# Minibinder variants against a DUF35 domain-containing protein

The target is a DUF35 domain-containing protein from Actinomycetes, and the sequence shown may be a single domain of it. Its binding site spans several β-strands and nearby loops, with a mixture of aromatic, aliphatic and polar side chains.

Target sequence: MSTARPLPLRHPEDREHLDGAVRGELRIPVCHTCGQEFWPPGPVCPRDFGRDLGWVTDRGTGTVNAWVRFHKQYFTGDVVPYTVVQVDLDSGPRLTTTWAGGTDPEIGGPVAVSFRAVDDGVVLPEFGPVTT

Starting minibinder, 79 residues: GDDGVGDALSAAIDHFWYTAPADFENLEDVEIEAFPRSRGRVRVSRVRIPYSPAEIRRASGPAELDRMVEVAVADYRRQ

Predicted starting complex, target first:
Amino acid sequence: MSTARPLPLRHPEDREHLDGAVRGELRIPVCHTCGQEFWPPGPVCPRDFGRDLGWVTDRGTGTVNAWVRFHKQYFTGDVVPYTVVQVDLDSGPRLTTTWAGGTDPEIGGPVAVSFRAVDDGVVLPEFGPVTT
Amino acid sequence: GDDGVGDALSAAIDHFWYTAPADFENLEDVEIEAFPRSRGRVRVSRVRIPYSPAEIRRASGPAELDRMVEVAVADYRRQ
Repeated sequence: MSTARPLPLRHPEDREHLDGAVRGELRIPVCHTCGQEFWPPGPVCPRDFGRDLGWVTDRGTGTVNAWVRFHKQYFTGDVVPYTVVQVDLDSGPRLTTTWAGGTDPEIGGPVAVSFRAVDDGVVLPEFGPVTT
Repeated sequence: GDDGVGDALSAAIDHFWYTAPADFENLEDVEIEAFPRSRGRVRVSRVRIPYSPAEIRRASGPAELDRMVEVAVADYRRQ
């Protein structure tokens, strides 16, 4: 992921996700009633519609569901083409991030989160291949 | 999607939810090569996503993003 500047936070729930990334943690919303992790953040649990929500540090592991290559530059500083991966976390949520690997993602392949510093105090999660 | 367009537009909308500036205008001329689980390579080009980045960013929860993808797929197929 590449932008000329970090995006400002516009949604209160985004702050914990971004603060987590600075700590090297993938912070994901969770419903305290049913235990479901979900993405993106929102005011209600997508399963039971309850409002007793919090955050957990996810293991940050999952599998590639799909991936895409973007061919058009939308932000200053983007280098096209660039690769974006859609990940099914082992915990259940589906996330989409830039790809951290040196070779293209493999559908169904195992992936893990890493954290990349992108500007003054801003760290973003991205997914790449699992290295053992 | 079973033709890969849904996967491509889902990835684009999710990506822009994560990265798009609040005041950026409508996304036009989206050009993507998609590699979905159920289908080989799909190329989607010259597509308008019928939401501004600000609208995408304000989506709350997975159900709202899913609806945006459905609208975008329908819009694409009407081209």

All structures and binding outcomes here are computational predictions, not measurements.

In the starting design, the binder's first helix lies across target V68, F70, Y82 and V84. Its first strand pairs with the target backbone at W67, R69 and H71, and its third helix rests near target W39 and P40. Each variant is made by editing the running best and is compared with it.

## H15V, L27W and A34Y

Together, H15V, L27W and A34Y are predicted to leave binding about the same, so the starting design remains the running best. In the first helix, V15 keeps the histidine's packing against target F70 and V84 but cannot hydrogen-bond to Y82. The loop residue W27 finds no steady partner, while Y34 in the first strand settles against target A66 and V68. That added packing may offset contacts lost at binder positions 10, 11, 12 and 15.

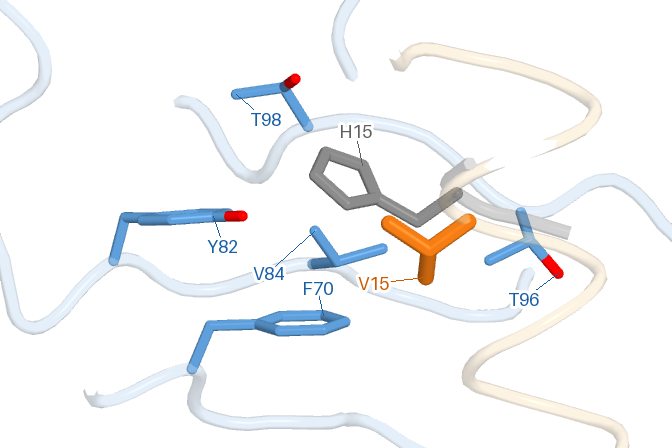
H15V near target F70, Y82 and V84, with the old side chain in gray, the new one in orange and target residues in blue. The close-ups each come from a single predicted structure, whose polar contacts are dashed; a bond that most other predictions lack is treated as absent in the text.

## P21S

P21S makes no appreciable difference to predicted binding and is not kept. The loop proline lies against target F75, and serine holds that contact while also reaching target P6. The rigid proline ring seems dispensable here.

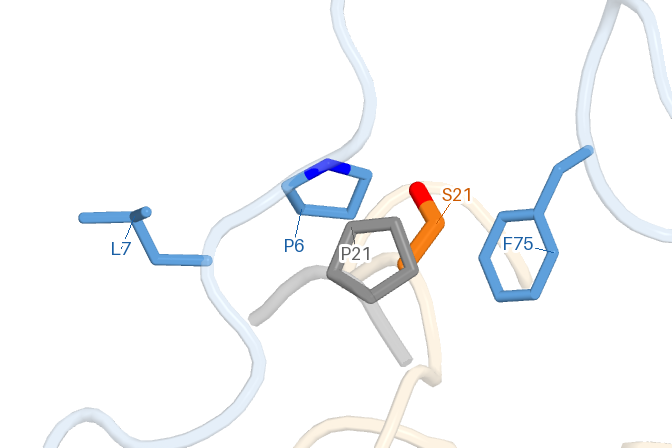
P21S beside target P6, L7 and F75.

## G61Y

The G61Y variant is expected to bind about as well as the running best and is set aside. Just before the third helix, G61 forms a backbone hydrogen bond with target P41. Tyrosine loses it and only grazes target P40 and P46, which suggests that the bond contributes little.

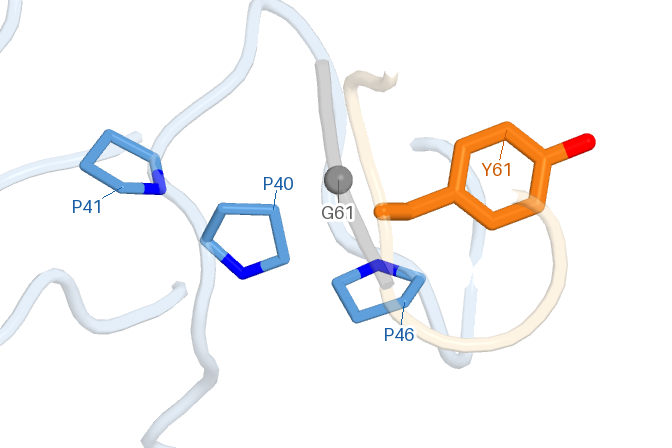
G61Y with target P40, P41 and P46.

## T19N

With T19N, predicted binding holds level, and the edit is not kept. Threonine and asparagine are both small and polar, and either one rests against target F75 from the end of the first helix.

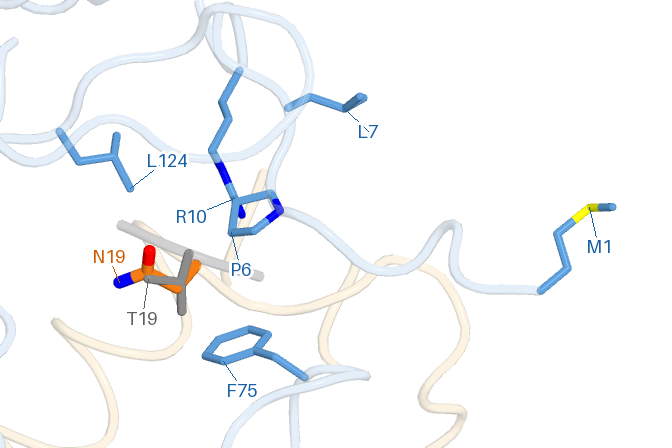
T19N among target P6, L7, R10 and F75.

## A12I, L27I and G61Y

Combining A12I, L27I and G61Y is predicted neither to boost nor to diminish binding, so the running best stands. In the first helix, I12 adds target V68 to the alanine's contact with F70. I27 remains peripheral, Y61 trades the backbone bond to target P41 for packing against V44 and P46, and binder D29 loses its salt bridge to target K72. The extra hydrophobic contact brings no net benefit.

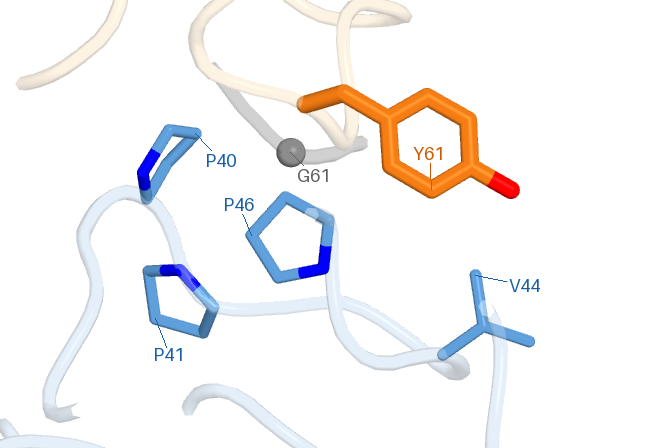
G61Y with target P40, P41, V44 and P46.

## L27F

L27F leaves expected binding unchanged and is dropped. The loop leucine only brushes target Y74, and phenylalanine makes no lasting contact, so there is little to lose or gain.

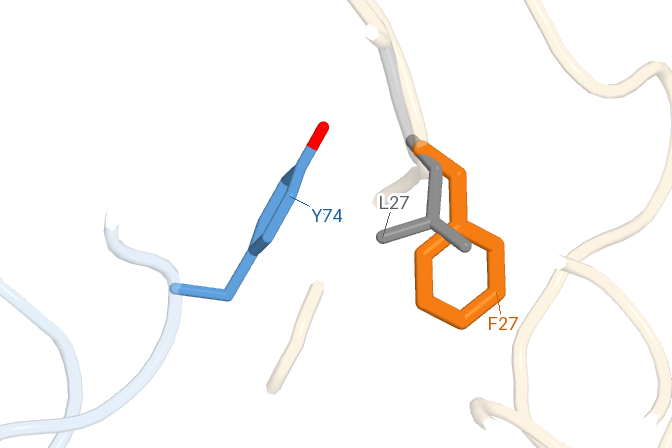
L27F near target Y74.

## D29M

The prediction for D29M is similar binding, and aspartate stays. This loop residue forms a salt bridge with target K72 and a backbone hydrogen bond to Y74, and methionine keeps neither. Polar contacts at a surface compete with water, which may be why their loss costs so little.

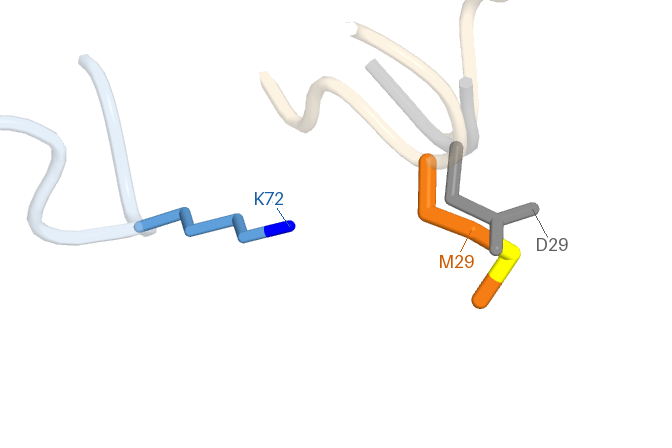
D29M near target K72.

## A54D

A54D is predicted to be neutral for binding and is not carried forward. Neither alanine nor aspartate engages the target steadily from this position in the second helix.

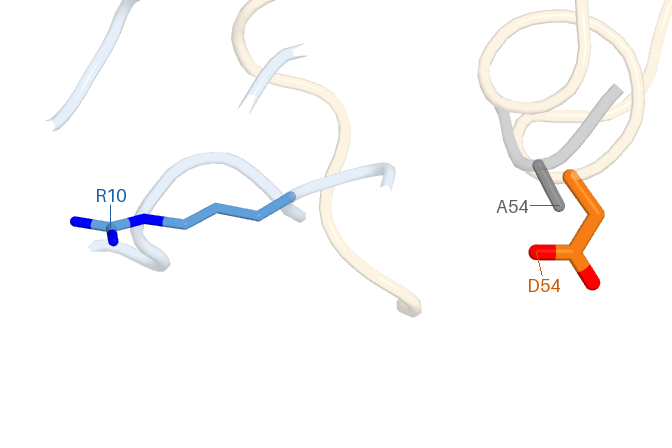
A54D with target R10.

## Y18E, I32V and G61S

The combination of Y18E, I32V and G61S is predicted to boost binding and becomes the running best. In the first helix, Y18 lies against target H17, L124 and P125, whereas E18 only skims W39. In the first strand, V32 keeps the isoleucine's contact with target F70 but lets go of V68. S61 gives up the backbone bond to target P41 and sits lightly by P40.

Elsewhere, binder D14 gains a hydrogen bond to target Q86. The edited residues mostly lose contacts, so these do not explain the gain, and no single edit can take the credit.

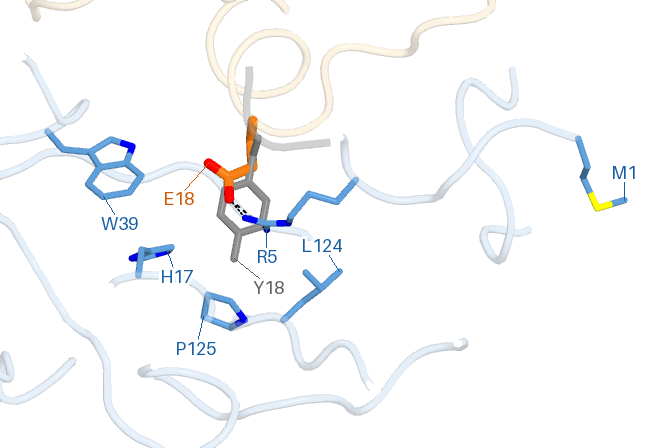
Y18E among target H17, W39, L124 and P125.

## A12W

A12W is expected to give a far weaker binder and is discarded. Like alanine, tryptophan meets target F70. The variant even adds contacts from binder E18 to target R10 and from binder P62 to target W39, so contacts alone do not account for the drop. Since isoleucine is tolerated here in an earlier combination, the space between helix and target may admit a medium side chain but not an indole ring.

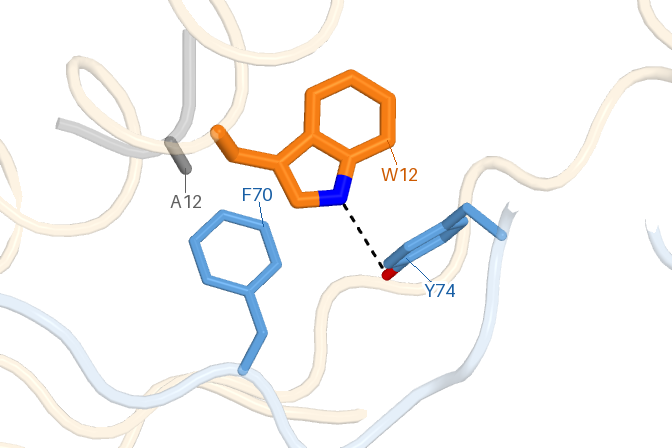
A12W beside target F70 and Y74.

## R58I

R58I is predicted to diminish binding sharply, so arginine stays. R58, in the second helix, has only a glancing contact with target R10, yet the isoleucine variant cannot be placed reliably on the target. So faint a contact does not explain the loss. One possibility is that a hydrophobic, β-branched residue disturbs the binder's own helix.

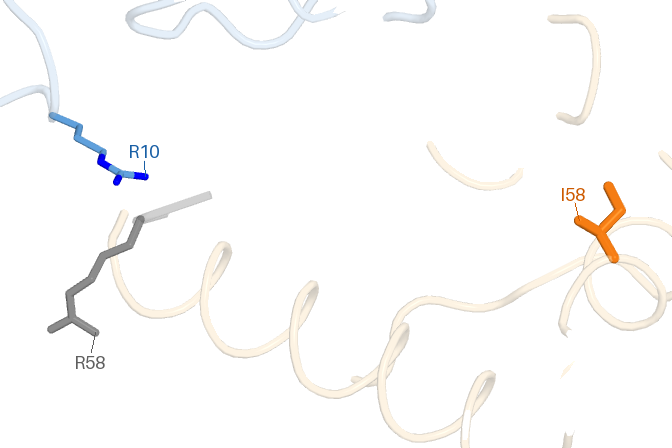
R58I near target R10, with the variant laid onto the earlier design's pose.

## T19N with E18, V32 and S61 in place

On the current running best, T19N is predicted to diminish binding and is rejected. Asparagine keeps the threonine's contact with target F75 and adds packing and a hydrogen bond with target R5, while binder R57 gains a backbone bond to target H11. These additions leave the decline unexplained. The same edit is neutral in the starting design, so its effect appears to depend on the rest of the binder.

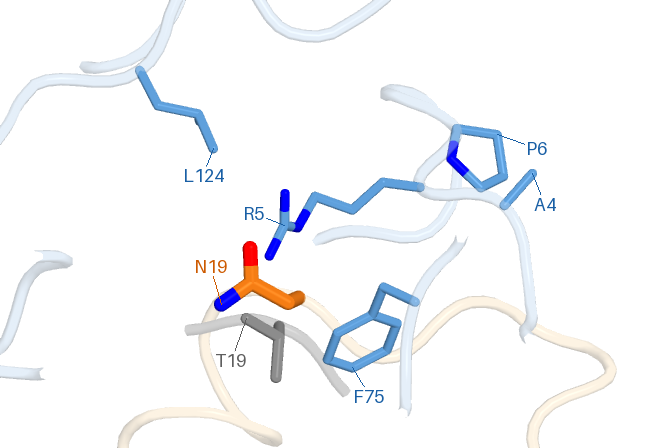
T19N with target R5, P6 and F75.

## D23L, E31R and R57H

A weaker binder is expected from D23L, E31R and R57H together, and none is kept. Unlike aspartate, L23 reaches from its loop to target F75 and pairs with the backbone of T76. In the second helix, H57 replaces a salt bridge to target D14 with packing and hydrogen bonds at R10. In the first strand, R31 loses the glutamate's packing and backbone pairing with target H71 and bonds to Y74 instead.

Disturbed strand pairing, or a positive charge near target K72, could outweigh the new contacts, but the edits' effects cannot be separated.

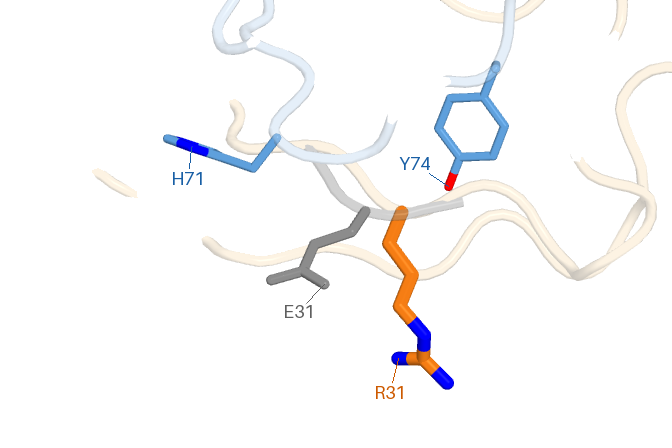
E31R beside target H71 and Y74.

## E33R

E33R is expected to make a stronger binder, and this variant becomes the running best. In the first strand, E33 forms a salt bridge with target R69 and a hydrogen bond to H71. Arginine gives up both but keeps the backbone pairing with R69 and the packing against H71.

The binder also shifts on the target. Binder D7 gains a hydrogen bond to target N65 and a salt bridge with target R94, and binder F24 meets target F75. Meanwhile binder A11 leaves target V68, and binder D14 loses its bonds to target Q86 and T96. The benefit may come from this overall repositioning, since the charge reversal offers no obvious local advantage.

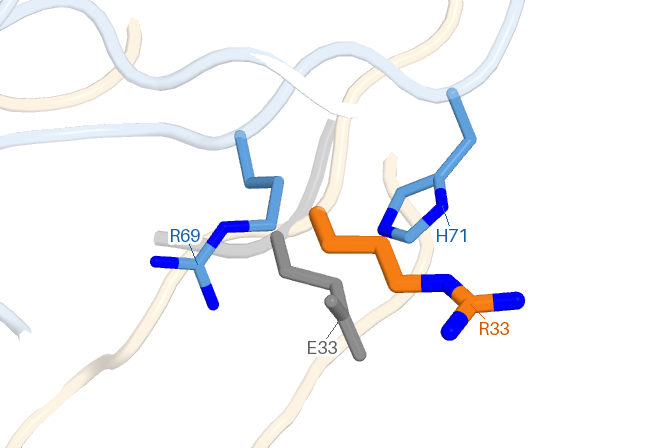
E33R beside target R69 and H71.

## H15D

H15D is predicted to diminish binding greatly and is discarded. The histidine nestles among target F70, Y82 and V84 and hydrogen-bonds to Y82, while the aspartate variant has no dependable bound arrangement. Valine is tolerated here in an earlier combination, so burying a negative charge in this hydrophobic patch is a likelier cause than losing the hydrogen bond.

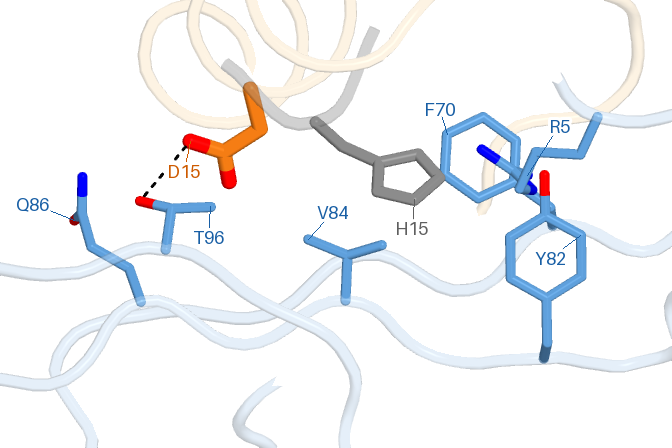
H15D among target F70, Y82, V84 and Q86.

## P36Y

P36Y is predicted to boost binding and joins the running best. Proline has no steady target contact from this spot in the first strand, and tyrosine only brushes target A66 and I107. Farther away, binder D7 gains a backbone bond to target Q86, binder F24 and N26 engage target Y74, and binder W17 leaves target P40. Proline lacks an amide hydrogen and fits poorly in β-strands, so its removal may matter more than the added ring.

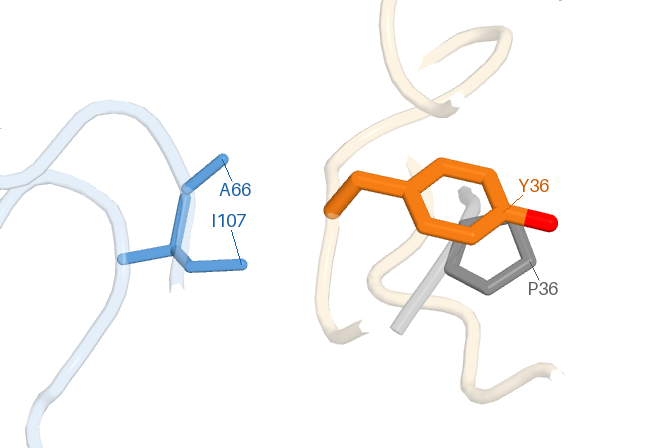
P36Y near target A66 and I107, with the old binder laid onto the new pose.

## D7G, F24N and R57K

Expected binding stays about level with D7G, F24N and R57K, and the running best is unchanged. G7, in the first helix, retains the backbone bond to target Q86 but loses the links to N65 and R94. The loop residue N24 keeps target F75 and releases Y74, while K57, like the arginine it replaces, hardly reaches the target. The D7 side-chain contacts thus appear dispensable, unless other changes, such as binder N26 and P53 meeting target F75, compensate.

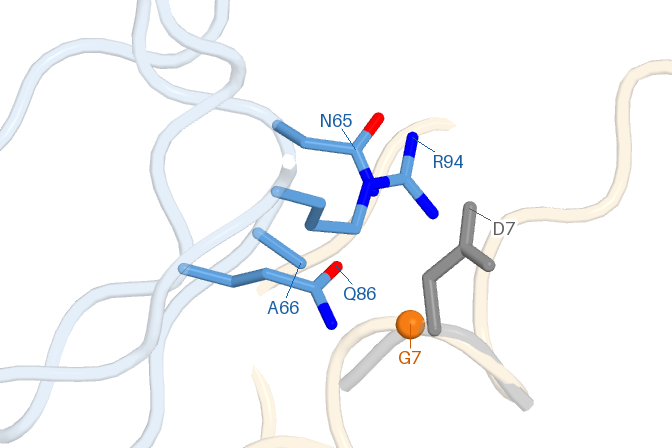
D7G with target N65, A66, Q86 and R94.

## V30W

The V30W variant is expected to be a much weaker binder and is rejected. At the start of the first strand, valine sits against target F70. Tryptophan reaches both F70 and Y74, but binder N26 loses its bond to the Y74 backbone, and binder E31 loses its packing and salt bridge with target K72. The large ring probably crowds its neighbours away from this target loop.

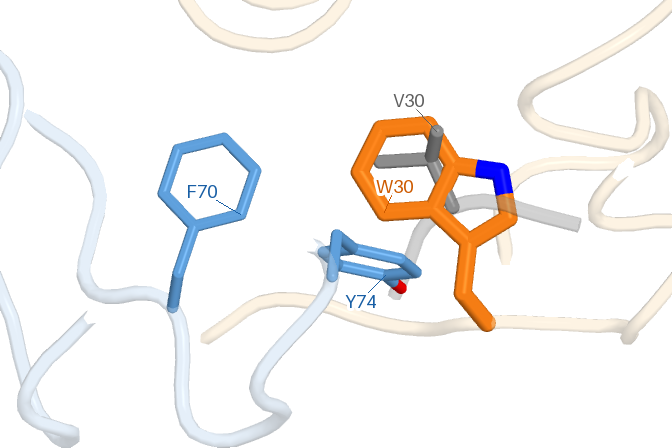
V30W beside target F70 and Y74.

## F24M

No real change in binding is predicted for F24M, and phenylalanine stays. Methionine lies against target Y74 and F75 just as phenylalanine does, suggesting that this loop position does not need an aromatic ring.

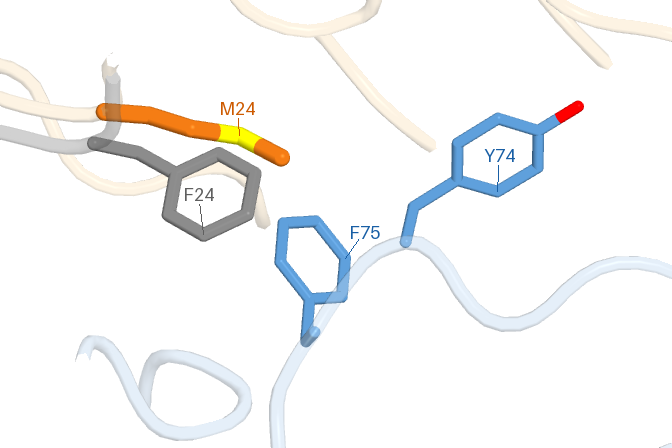
F24M beside target Y74 and F75.

## The design with Y18E, I32V, E33R, P36Y and G61S

The overall best design carries Y18E, I32V, E33R, P36Y and G61S. It is expected to be a far stronger binder than the start, and its interface is modelled with confidence.

Final sequence: GDDGVGDALSAAIDHFWETAPADFENLEDVEVRAFYRSRGRVRVSRVRIPYSPAEIRRASSPAELDRMVEVAVADYRRQ

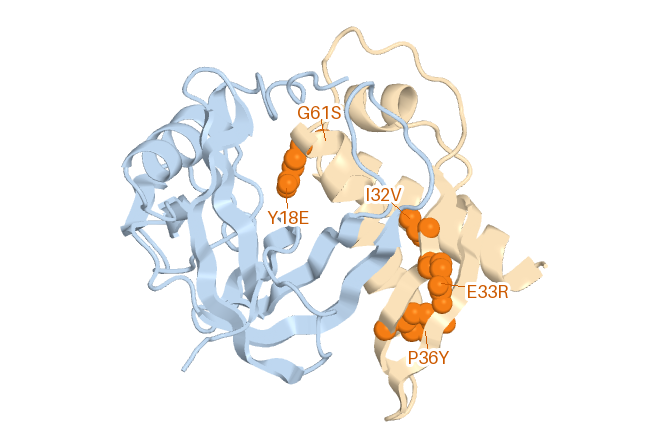
The whole final complex, with the target in pale blue, the binder in pale orange and side chains that differ from the start as orange spheres.

## What this target wants from a binder

The predictions favor a helix and a strand that together cover the hydrophobic surface around target F70. Binder A12, H15, F16, V30 and V32 all meet that ring, with H15 also reaching target Y82 and V84, and F16 reaching target Y74 and F75. Small or medium nonpolar side chains suit binder positions 12, 30 and 32, and position 15 suits an uncharged residue that can pack.

Along the strand, binder R33 and F35 pair with the backbone of target R69 and W67, and binder R37 holds target I107. Here the predictions favor arginine over glutamate at 33 and tyrosine over proline at 36. E18, V32 and S61 are favored as a set. Binder loop positions 21, 24, 27 and 29, and helix position 54, tolerate the replacements tried.

The predictions weigh most heavily against tryptophan at binder position 12 or 30, aspartate at 15 and isoleucine at 58. They also disfavor T19N once E18, V32 and S61 are present, and the combination of D23L, E31R and R57H. Added contacts alone are a poor guide to predicted binding, which appears to depend more on a well-paired strand and a close, uncrowded fit around target F70.